Antibody substitutions against a Bacillaceae peptidoglycan-binding domain

A surface that mixes exposed hydrophobic side chains with charged ones poses a chemical problem: a binder has to cover the greasy parts without stranding a charge away from water or a partner. This site, on a peptidoglycan-binding domain-containing protein from Bacillaceae, is such a surface, and the binder was an antibody Fv. All structures and binding effects described here were computed, and none was measured.

Target: MPNGILRNGSRGDGVKQLHRVLNAVYFKCGAVDGILGPKTVDAIRRFQMVYLPYEVDGVYGPNTRKKLQAVLKSKGY

Starting antibody: VH: EVQLVQSGAEVKKPGASVKVSCKASGYNINDHALHWVRQAPGQGLEWIGGIRADGGGAKYRQKFQGRVTMTADTSTSTVYMELSSLRSEDTAVYYCARLADYDDEDSSGLYLDVWGQGTLVTVSS VL: DVQVTQSPSSLSASVGDRVTITCRSSQSLLHYDGKNYLSWYLHKPGKAPQLLIYEASTRASGVPDRFSGSGSGTDFTLTISSLQPEDFATYYCMQYYRLPYTFGQGTKVEIK

This is the structural model for those sequences.
């Protein structure tokens, strides 16, 4: 899981890892291109609406990372 | 069978508080957020907020922020909604309802699929 | 906030009639996952609301096939192909595209 905060405009290998994880838990964000754009923001928001309703901001931070790790584990990853 | 069973009707005076319970059966309350919706007499449905029992937190509609608190007791599979500083305009039937199962093929997991029977709260001076 | 508006506010109909109710959203409810985040509910006084349709067009389990949903983006329709006695109720659409969830004003279907 990527460390740090990823938000609209973030780029790089951390974002690629986030894309793979979001797609794996069925919050489709499109291609693994390492660009955190509108599709990825939407996917993060949809994940947060299901699992973190107090933090629906489209930003990958510590609480979203922790919950995403828990969901991955529950699905056998 | 998934069921949500709510506490009974309440009569309150303005300025008081009410705490409505919603007991879940047929599923693990840690797996689905539980939301609250009300209907005032002669009015439509109004969303109040929702809570996850698994530590996912709570979110309240802005007009209720500061007056509503939602809590969960996983040992009894029960969610509570407490509304304070009651006014006559808070007279309504209060419903709990759960978010649906998430499934990438069939369901977003964000709509309300099972509802409780409702709890009438009457606020009268 | 996303607003949804129903039409008509009420209607009178007979058993066997085809009934159409519309719901219009102030913004598109179509997410990048290809789903429209709109649901329809049936509500009778003294009863819990009942889910009929989710994601605009998917019938909930146990809901009779006379109920159908259609539309995408901002314009949605609930259709009852042949109204039955148990269908006299108030119908609501709800958007769940974003918080806060919002409901249409309701459409009351009454006996003619």
């Amino acid at each position: 899981m990527p460390n740090g905060i990823l938000r609209n405009g973030s780029r790089g290998d951390g974002v690629k890892q986030l894309h793979r994880v979001l797609n794996a838990v069925y919050f489709k964000c499109g291609a693994v291109d390492g660009i955190l754009g509108p599709k990825t923001v939407d996917a993060i928001r949809r994940f947060q609406m299901v699992y973190l309703p107090y933090e629906v901001d489209g930003v990958y931070g510590p609480n979203t990372r922790k919950k995403l790790q828990a969901v991955l584990k529950s699905k056998g990853y | 069978e998934v069921q949500l069973v709510q506490s009974g009707a309440e009569v309150k005076k303005p300025g008081a508080s009410v705490k409505v319970s919603c007991k879940a059966s047929g599923y693990n309350i840690n797996d689905h957020a539980l939301h609250w919706v009300r209907q005032a007499p002669g009015q439509g449905l109004e969303w109040i907020g929702g809570i996850r029992a698994d530590g996912g937190g709570a979110k309240y509609r802005q007009k209720f922020q500061g007056r509503v608190t939602m809590t969960a007791d996983t040992s009894t599979s029960t969610v509570y909604m407490e509304l304070s500083s009651l006014r006559s305009e808070d007279t309504a039937v209060y419903y709990c309802a759960r978010l649906a199962d998430y499934d990438d093929e069939d369901s977003s997991g964000l709509y309300l699929d099972v509802w409780g029977q409702g709890t009438l709260v009457t606020v009268s001076s | 906030d996303v607003q949804v508006t129903q039409s008509p506010s009420s209607l009178s109909a007979s058993v066997g009639d085809r009934v159409t109710i519309t719901c219009r959203s102030s913004q598109s409810l179509l997410h990048y996952d290809g789903k429209n985040y709109l649901s329809w509910y049936l509500h009778k006084p003294g009863k819990a609301p009942q889910l009929l349709i989710y994601e605009a067009s998917t019938r909930a389990s146990g809901v009779p096939d006379r109920f159908s949903g259609s539309g995408s983006g901002t314009d949605f329709t609930l259709t009852i192909s042949s109204l039955q006695p148990e269908d006299f109720a108030t119908y609501y659409c709800m958007q769940y595209y974003r918080l806060p969830y919002t409901f249409g004003q309701g459409t009351k279907v009454e006996i003619k």

Numbering is sequential along each chain. Antibody residues are marked heavy or light, and unmarked residues belong to the target. In the starting model, the light chain faced the helical residues P38, K39, D42, R45 and R46. The heavy chain covered M49, V50, Y51 and P53, and also reached K67 and the loop residues Y26 and F27. Each candidate was made from, and compared with, the best design so far, called the parent.

1. Heavy G57->F, in CDR-H2, was predicted to bind much worse. The glycine had only grazed P53 and Y54 in a target loop, and with phenylalanine the complex could not be modelled reliably. There may be no room for a ring here, or the antibody loop may need a backbone shape that glycine adopts easily. The parent was kept.

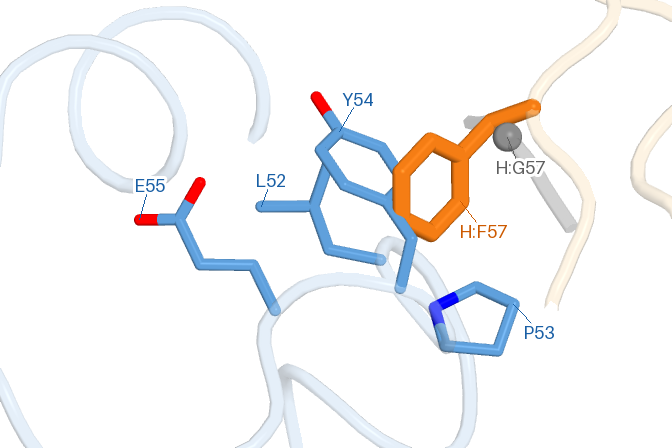
Heavy G57->F is laid onto the parent's pose, with the old side chain in gray, the new one in orange, and target L52, P53, Y54 and E55 in blue. Each close-up shows one of several predicted models, with close polar atoms joined by dashes; only those that persist from model to model count as bonds in the text.

2. Light R98->H, in CDR-L3, was predicted to be neutral. The arginine had sat near another positive charge, R45, whereas the mostly uncharged histidine brushed R45 and M49. Hydrogen bonds appeared from light H31 to R46 and from the light Y97 backbone to R45, but light D33 lost its packing against R46. Easing the repulsion apparently brought no net benefit, and the substitution was not retained.

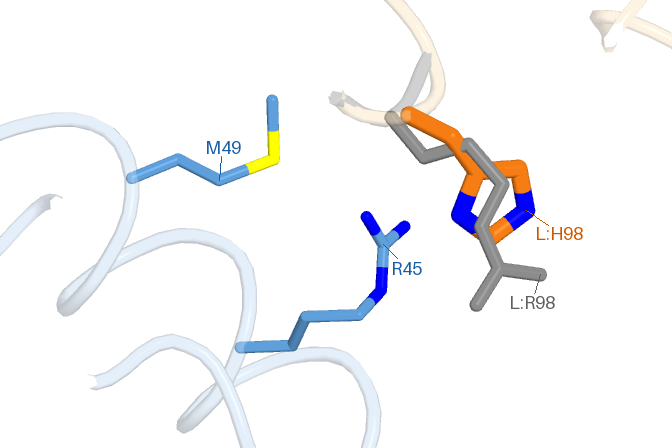
Light R98->H is shown beside target R45 and M49.

3. With heavy L110->T, in CDR-H3, predicted binding was much weaker. Leucine had rested against M49 and V50, a hydrophobic patch on a target helix, and the candidate had no dependable placement. Threonine is shorter, polar and branched near the backbone, so it probably could not cover that patch. Leucine stayed.

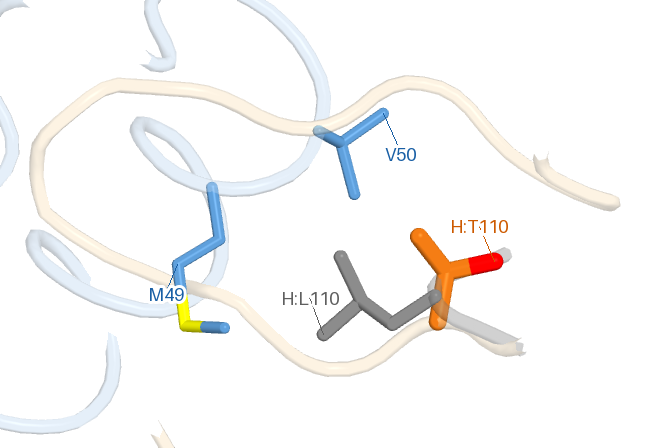
Heavy L110->T is laid onto the parent's pose, next to target M49 and V50.

4. The candidate carrying heavy R52->W, in CDR-H2, was predicted to bind worse and was dropped. Arginine had donated a hydrogen bond to the V50 backbone while lying against Y51 and P53. With tryptophan, the binding arrangement became uncertain. A rigid ring offers plenty of surface, but likely cannot place a donor where the long, flexible arginine did.

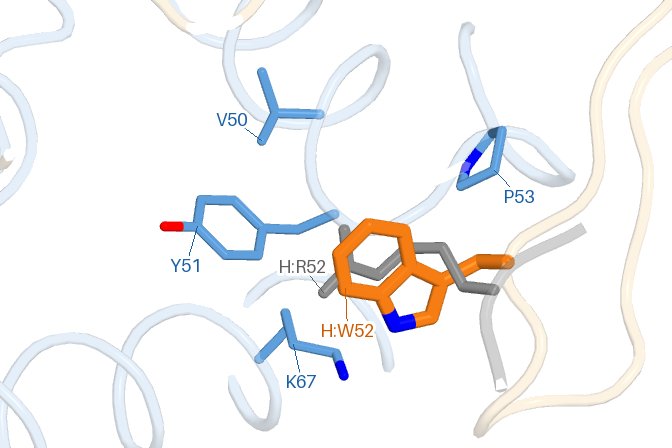
Heavy R52->W appears with target V50, Y51, P53 and K67.

5. Light Y97->F, in CDR-L3, left predicted binding about the same. Tyrosine had made glancing contact with M49, and phenylalanine was similarly loose against R45 and M49, while light D33 lost its packing against R46. The hydroxyl seemed to contribute little in this parent, which remained in place.

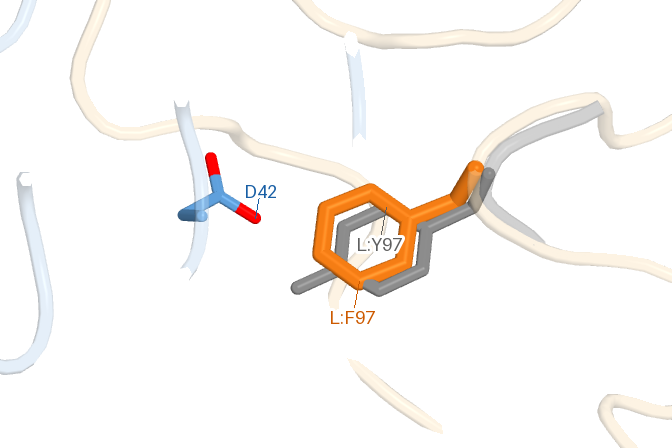
Light Y97->F is drawn with target D42.

6. Light R98->F, in CDR-L3, was predicted to bind about as well as the parent. Phenylalanine removed the like charge near R45 and only skimmed that residue. Heavy D104 gained a salt bridge to K75 and light Y97 gained hydrogen bonds to D42 and R45, while light H31 lost packing against D42 and R46. Together with the histidine result, this suggests that the nearby positive charges cost little, perhaps because water screened them. Arginine was retained.

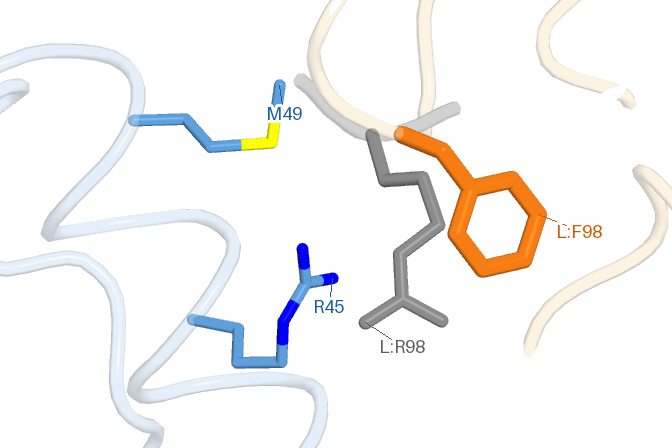
Light R98->F is shown with target R45 and M49.

7. Heavy L110->F, in CDR-H3, was predicted to be strongly deleterious. Where leucine had fitted against M49 and V50, phenylalanine gave no trustworthy model of the complex, and the parent stood. Since both a smaller polar residue and a larger aromatic one fared badly, this position probably depends on shape as well as hydrophobicity.

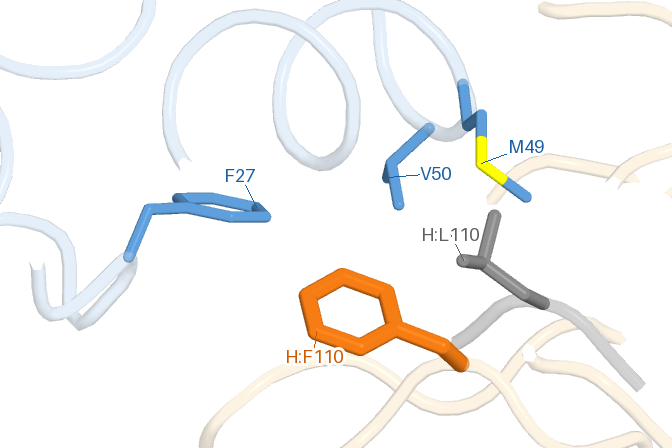
Heavy L110->F is seen with target F27, M49 and V50.

8. Heavy A33->M, in CDR-H1, was predicted to bind better. Alanine had made no consistent contact with the target, whereas methionine reached P53. Heavy L99 also settled against V50 and heavy Y102 formed a hydrogen bond to R46, although heavy D104 loosened from Y26. The longer, flexible side chain plausibly filled empty space beside the nonpolar proline ring. This candidate became the parent.

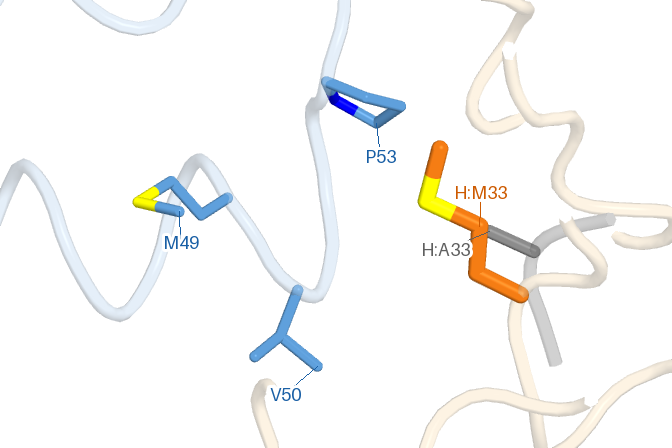
Heavy A33->M is shown near target M49, V50 and P53.

9. Predicted binding was weaker with heavy D104->S, in CDR-H3. Aspartate and serine each only brushed Y26, so the local contacts do not explain the result. Farther away, light D33 lost its salt bridge and packing with R46, and light Y32 left P38, though heavy L110 and light H31 gained contacts with R46. A negative charge may help near so many lysines and arginines, and the aspartate was kept.

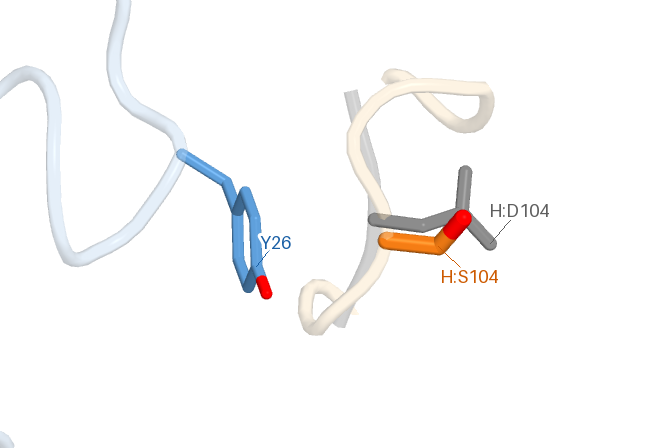
Heavy D104->S appears beside target Y26.

10. Light D33->I, in CDR-L1, was predicted to be deleterious. Aspartate had lain against R46 and formed a salt bridge with it, while isoleucine merely grazed K28. New hydrogen bonds, from light H31 to R46 and from light Y32 to the K28 backbone, apparently did not compensate. Depriving R46 of its acidic partner is the likeliest explanation, and the parent was unchanged.

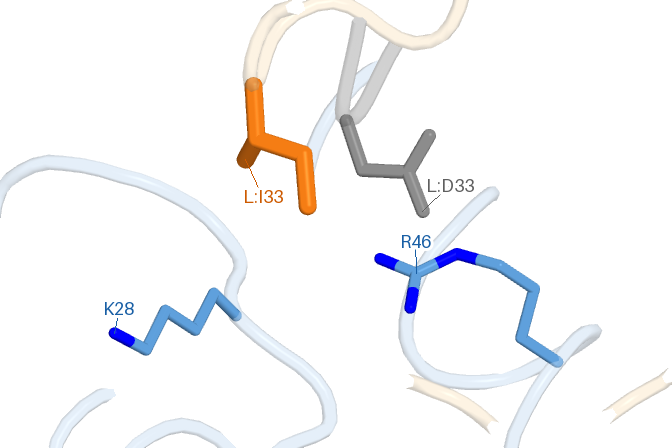
Light D33->I is drawn with target K28 and R46.

11. With light H31->S, in CDR-L1, predicted binding was much stronger. Histidine had hydrogen-bonded to D42 and pressed against both D42 and R46. Serine gave up that packing and hydrogen-bonded to both. Light Y97 also engaged D42 and heavy E105 met K28, while heavy Y102 lost its hydrogen bond to the Y26 backbone. A small hydroxyl may fit beside this charged pair with less crowding than a ring. The new parent carried light S31 along with heavy M33.

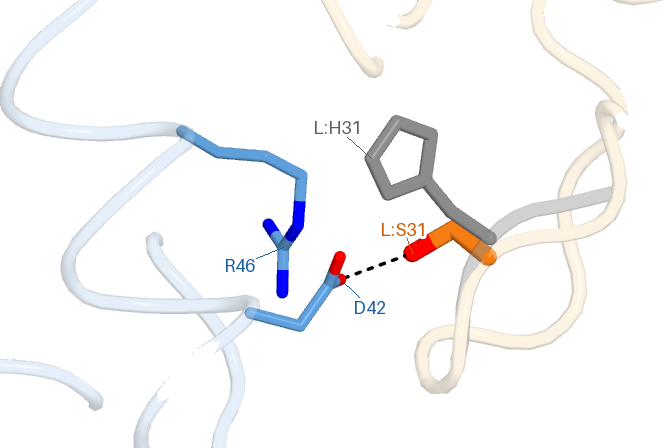
Light H31->S is shown with target D42 and R46.

12. Light Y101->F, in CDR-L3, was predicted to be beneficial. Tyrosine had scarcely reached M49, but phenylalanine nestled against it, perhaps because the ring no longer brought a polar hydroxyl toward a hydrophobic surface. Heavy D101 gained a hydrogen bond to Y51, as did heavy S107 to the Y26 backbone. Against this, light Y97 lost its contacts with D42, heavy E105 left K28, and light D33 came near the similarly charged D42. The substitution was carried forward.

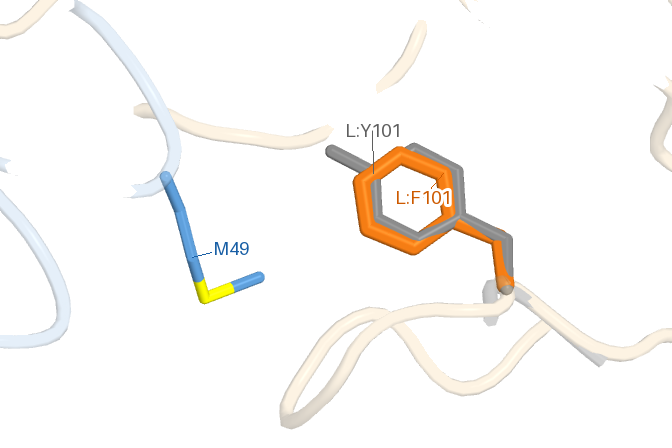
Light Y101->F appears next to target M49.

13. The candidate with light Y32->R, in CDR-L1, was predicted to bind much worse and was set aside. Arginine lay against P38, K39 and D42 just as tyrosine had, so the contact partners alone do not account for the drop. Among the shifts elsewhere, heavy S107 lost its hydrogen bond to the Y26 backbone. An aromatic face may suit P38 and the aliphatic stem of K39, whereas a positive charge beside that lysine may be costly.

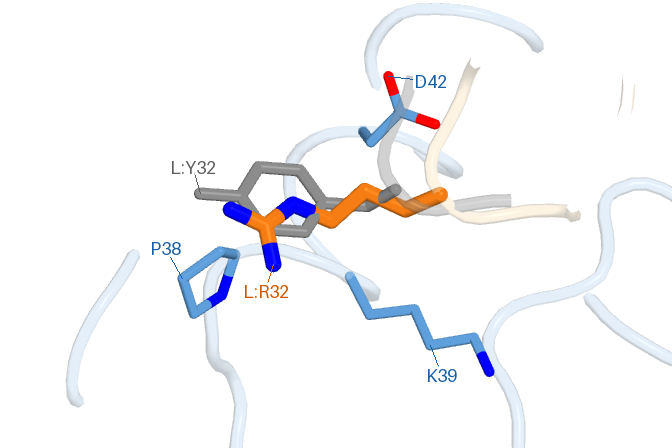
Light Y32->R is shown with target P38, K39 and D42.

14. Heavy R52->G, in CDR-H2, made predicted binding much weaker. The hydrogen bond to the V50 backbone and the packing against Y51 vanished, leaving faint contact with V50 and P53. The salt bridge from heavy D54 to K67 also went, along with the hydrogen bonds from heavy D101 and heavy S107. Since tryptophan was also a poor replacement, arginine probably combines reach and hydrogen bonding in a way that steadies its surroundings. It was retained.

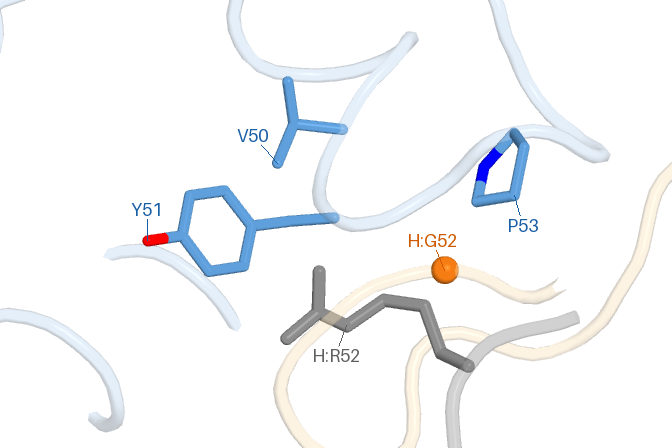
Heavy R52->G is drawn with target V50, Y51 and P53.

15. Light Y32->W, in CDR-L1, was predicted to be neutral. Tryptophan covered P38, K39 and D42 as tyrosine had, with no contact changes elsewhere. Set against the arginine result, this suggests that the position favors an aromatic ring and tolerates a larger one. The parent kept its tyrosine.

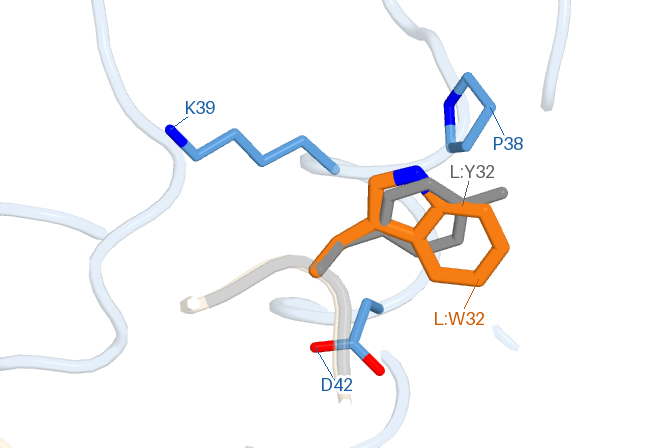
Light Y32->W is seen beside target P38, K39 and D42.

The best design overall was candidate 12, combining heavy A33->M, light H31->S and light Y101->F. It was predicted to bind much better than the starting antibody, and its interface was modelled with confidence.

Final antibody: VH: EVQLVQSGAEVKKPGASVKVSCKASGYNINDHMLHWVRQAPGQGLEWIGGIRADGGGAKYRQKFQGRVTMTADTSTSTVYMELSSLRSEDTAVYYCARLADYDDEDSSGLYLDVWGQGTLVTVSS VL: DVQVTQSPSSLSASVGDRVTITCRSSQSLLSYDGKNYLSWYLHKPGKAPQLLIYEASTRASGVPDRFSGSGSGTDFTLTISSLQPEDFATYYCMQYYRLPFTFGQGTKVEIK

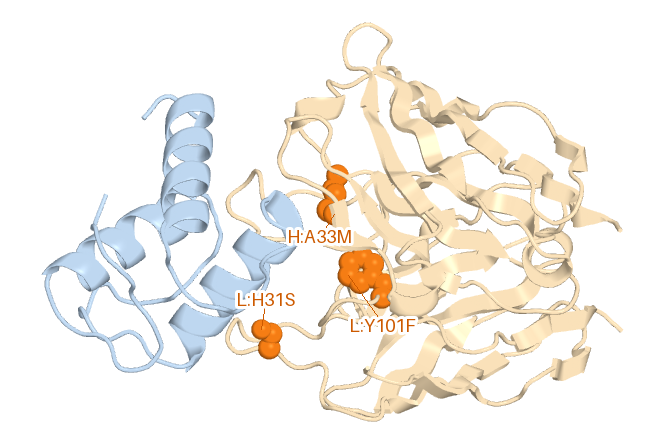
The whole final complex is shown with the target in pale blue, the antibody in pale orange, and the side chains that differ from the start as orange spheres.

For this target, the predictions favor well-fitted hydrophobic cover over M49, V50 and P53, supplied by leucine at heavy 110, phenylalanine at light 101 and methionine at heavy 33. At the edge of that patch, they favor arginine at heavy 52 to reach the V50 backbone. Along the charged helix they prefer a small hydrogen-bonding residue at light 31 for D42, an aromatic ring at light 32 over P38 and K39, and an acid at light 33 for R46. Aspartate is also preferred to serine at heavy 104, for less clear reasons, while light 97 and light 98 tolerated the substitutions tried.

The predictions argue against bulk at heavy 57, a small polar or aromatic residue at heavy 110, replacing heavy R52, a positive charge at light 32, and a hydrophobic residue in place of light D33.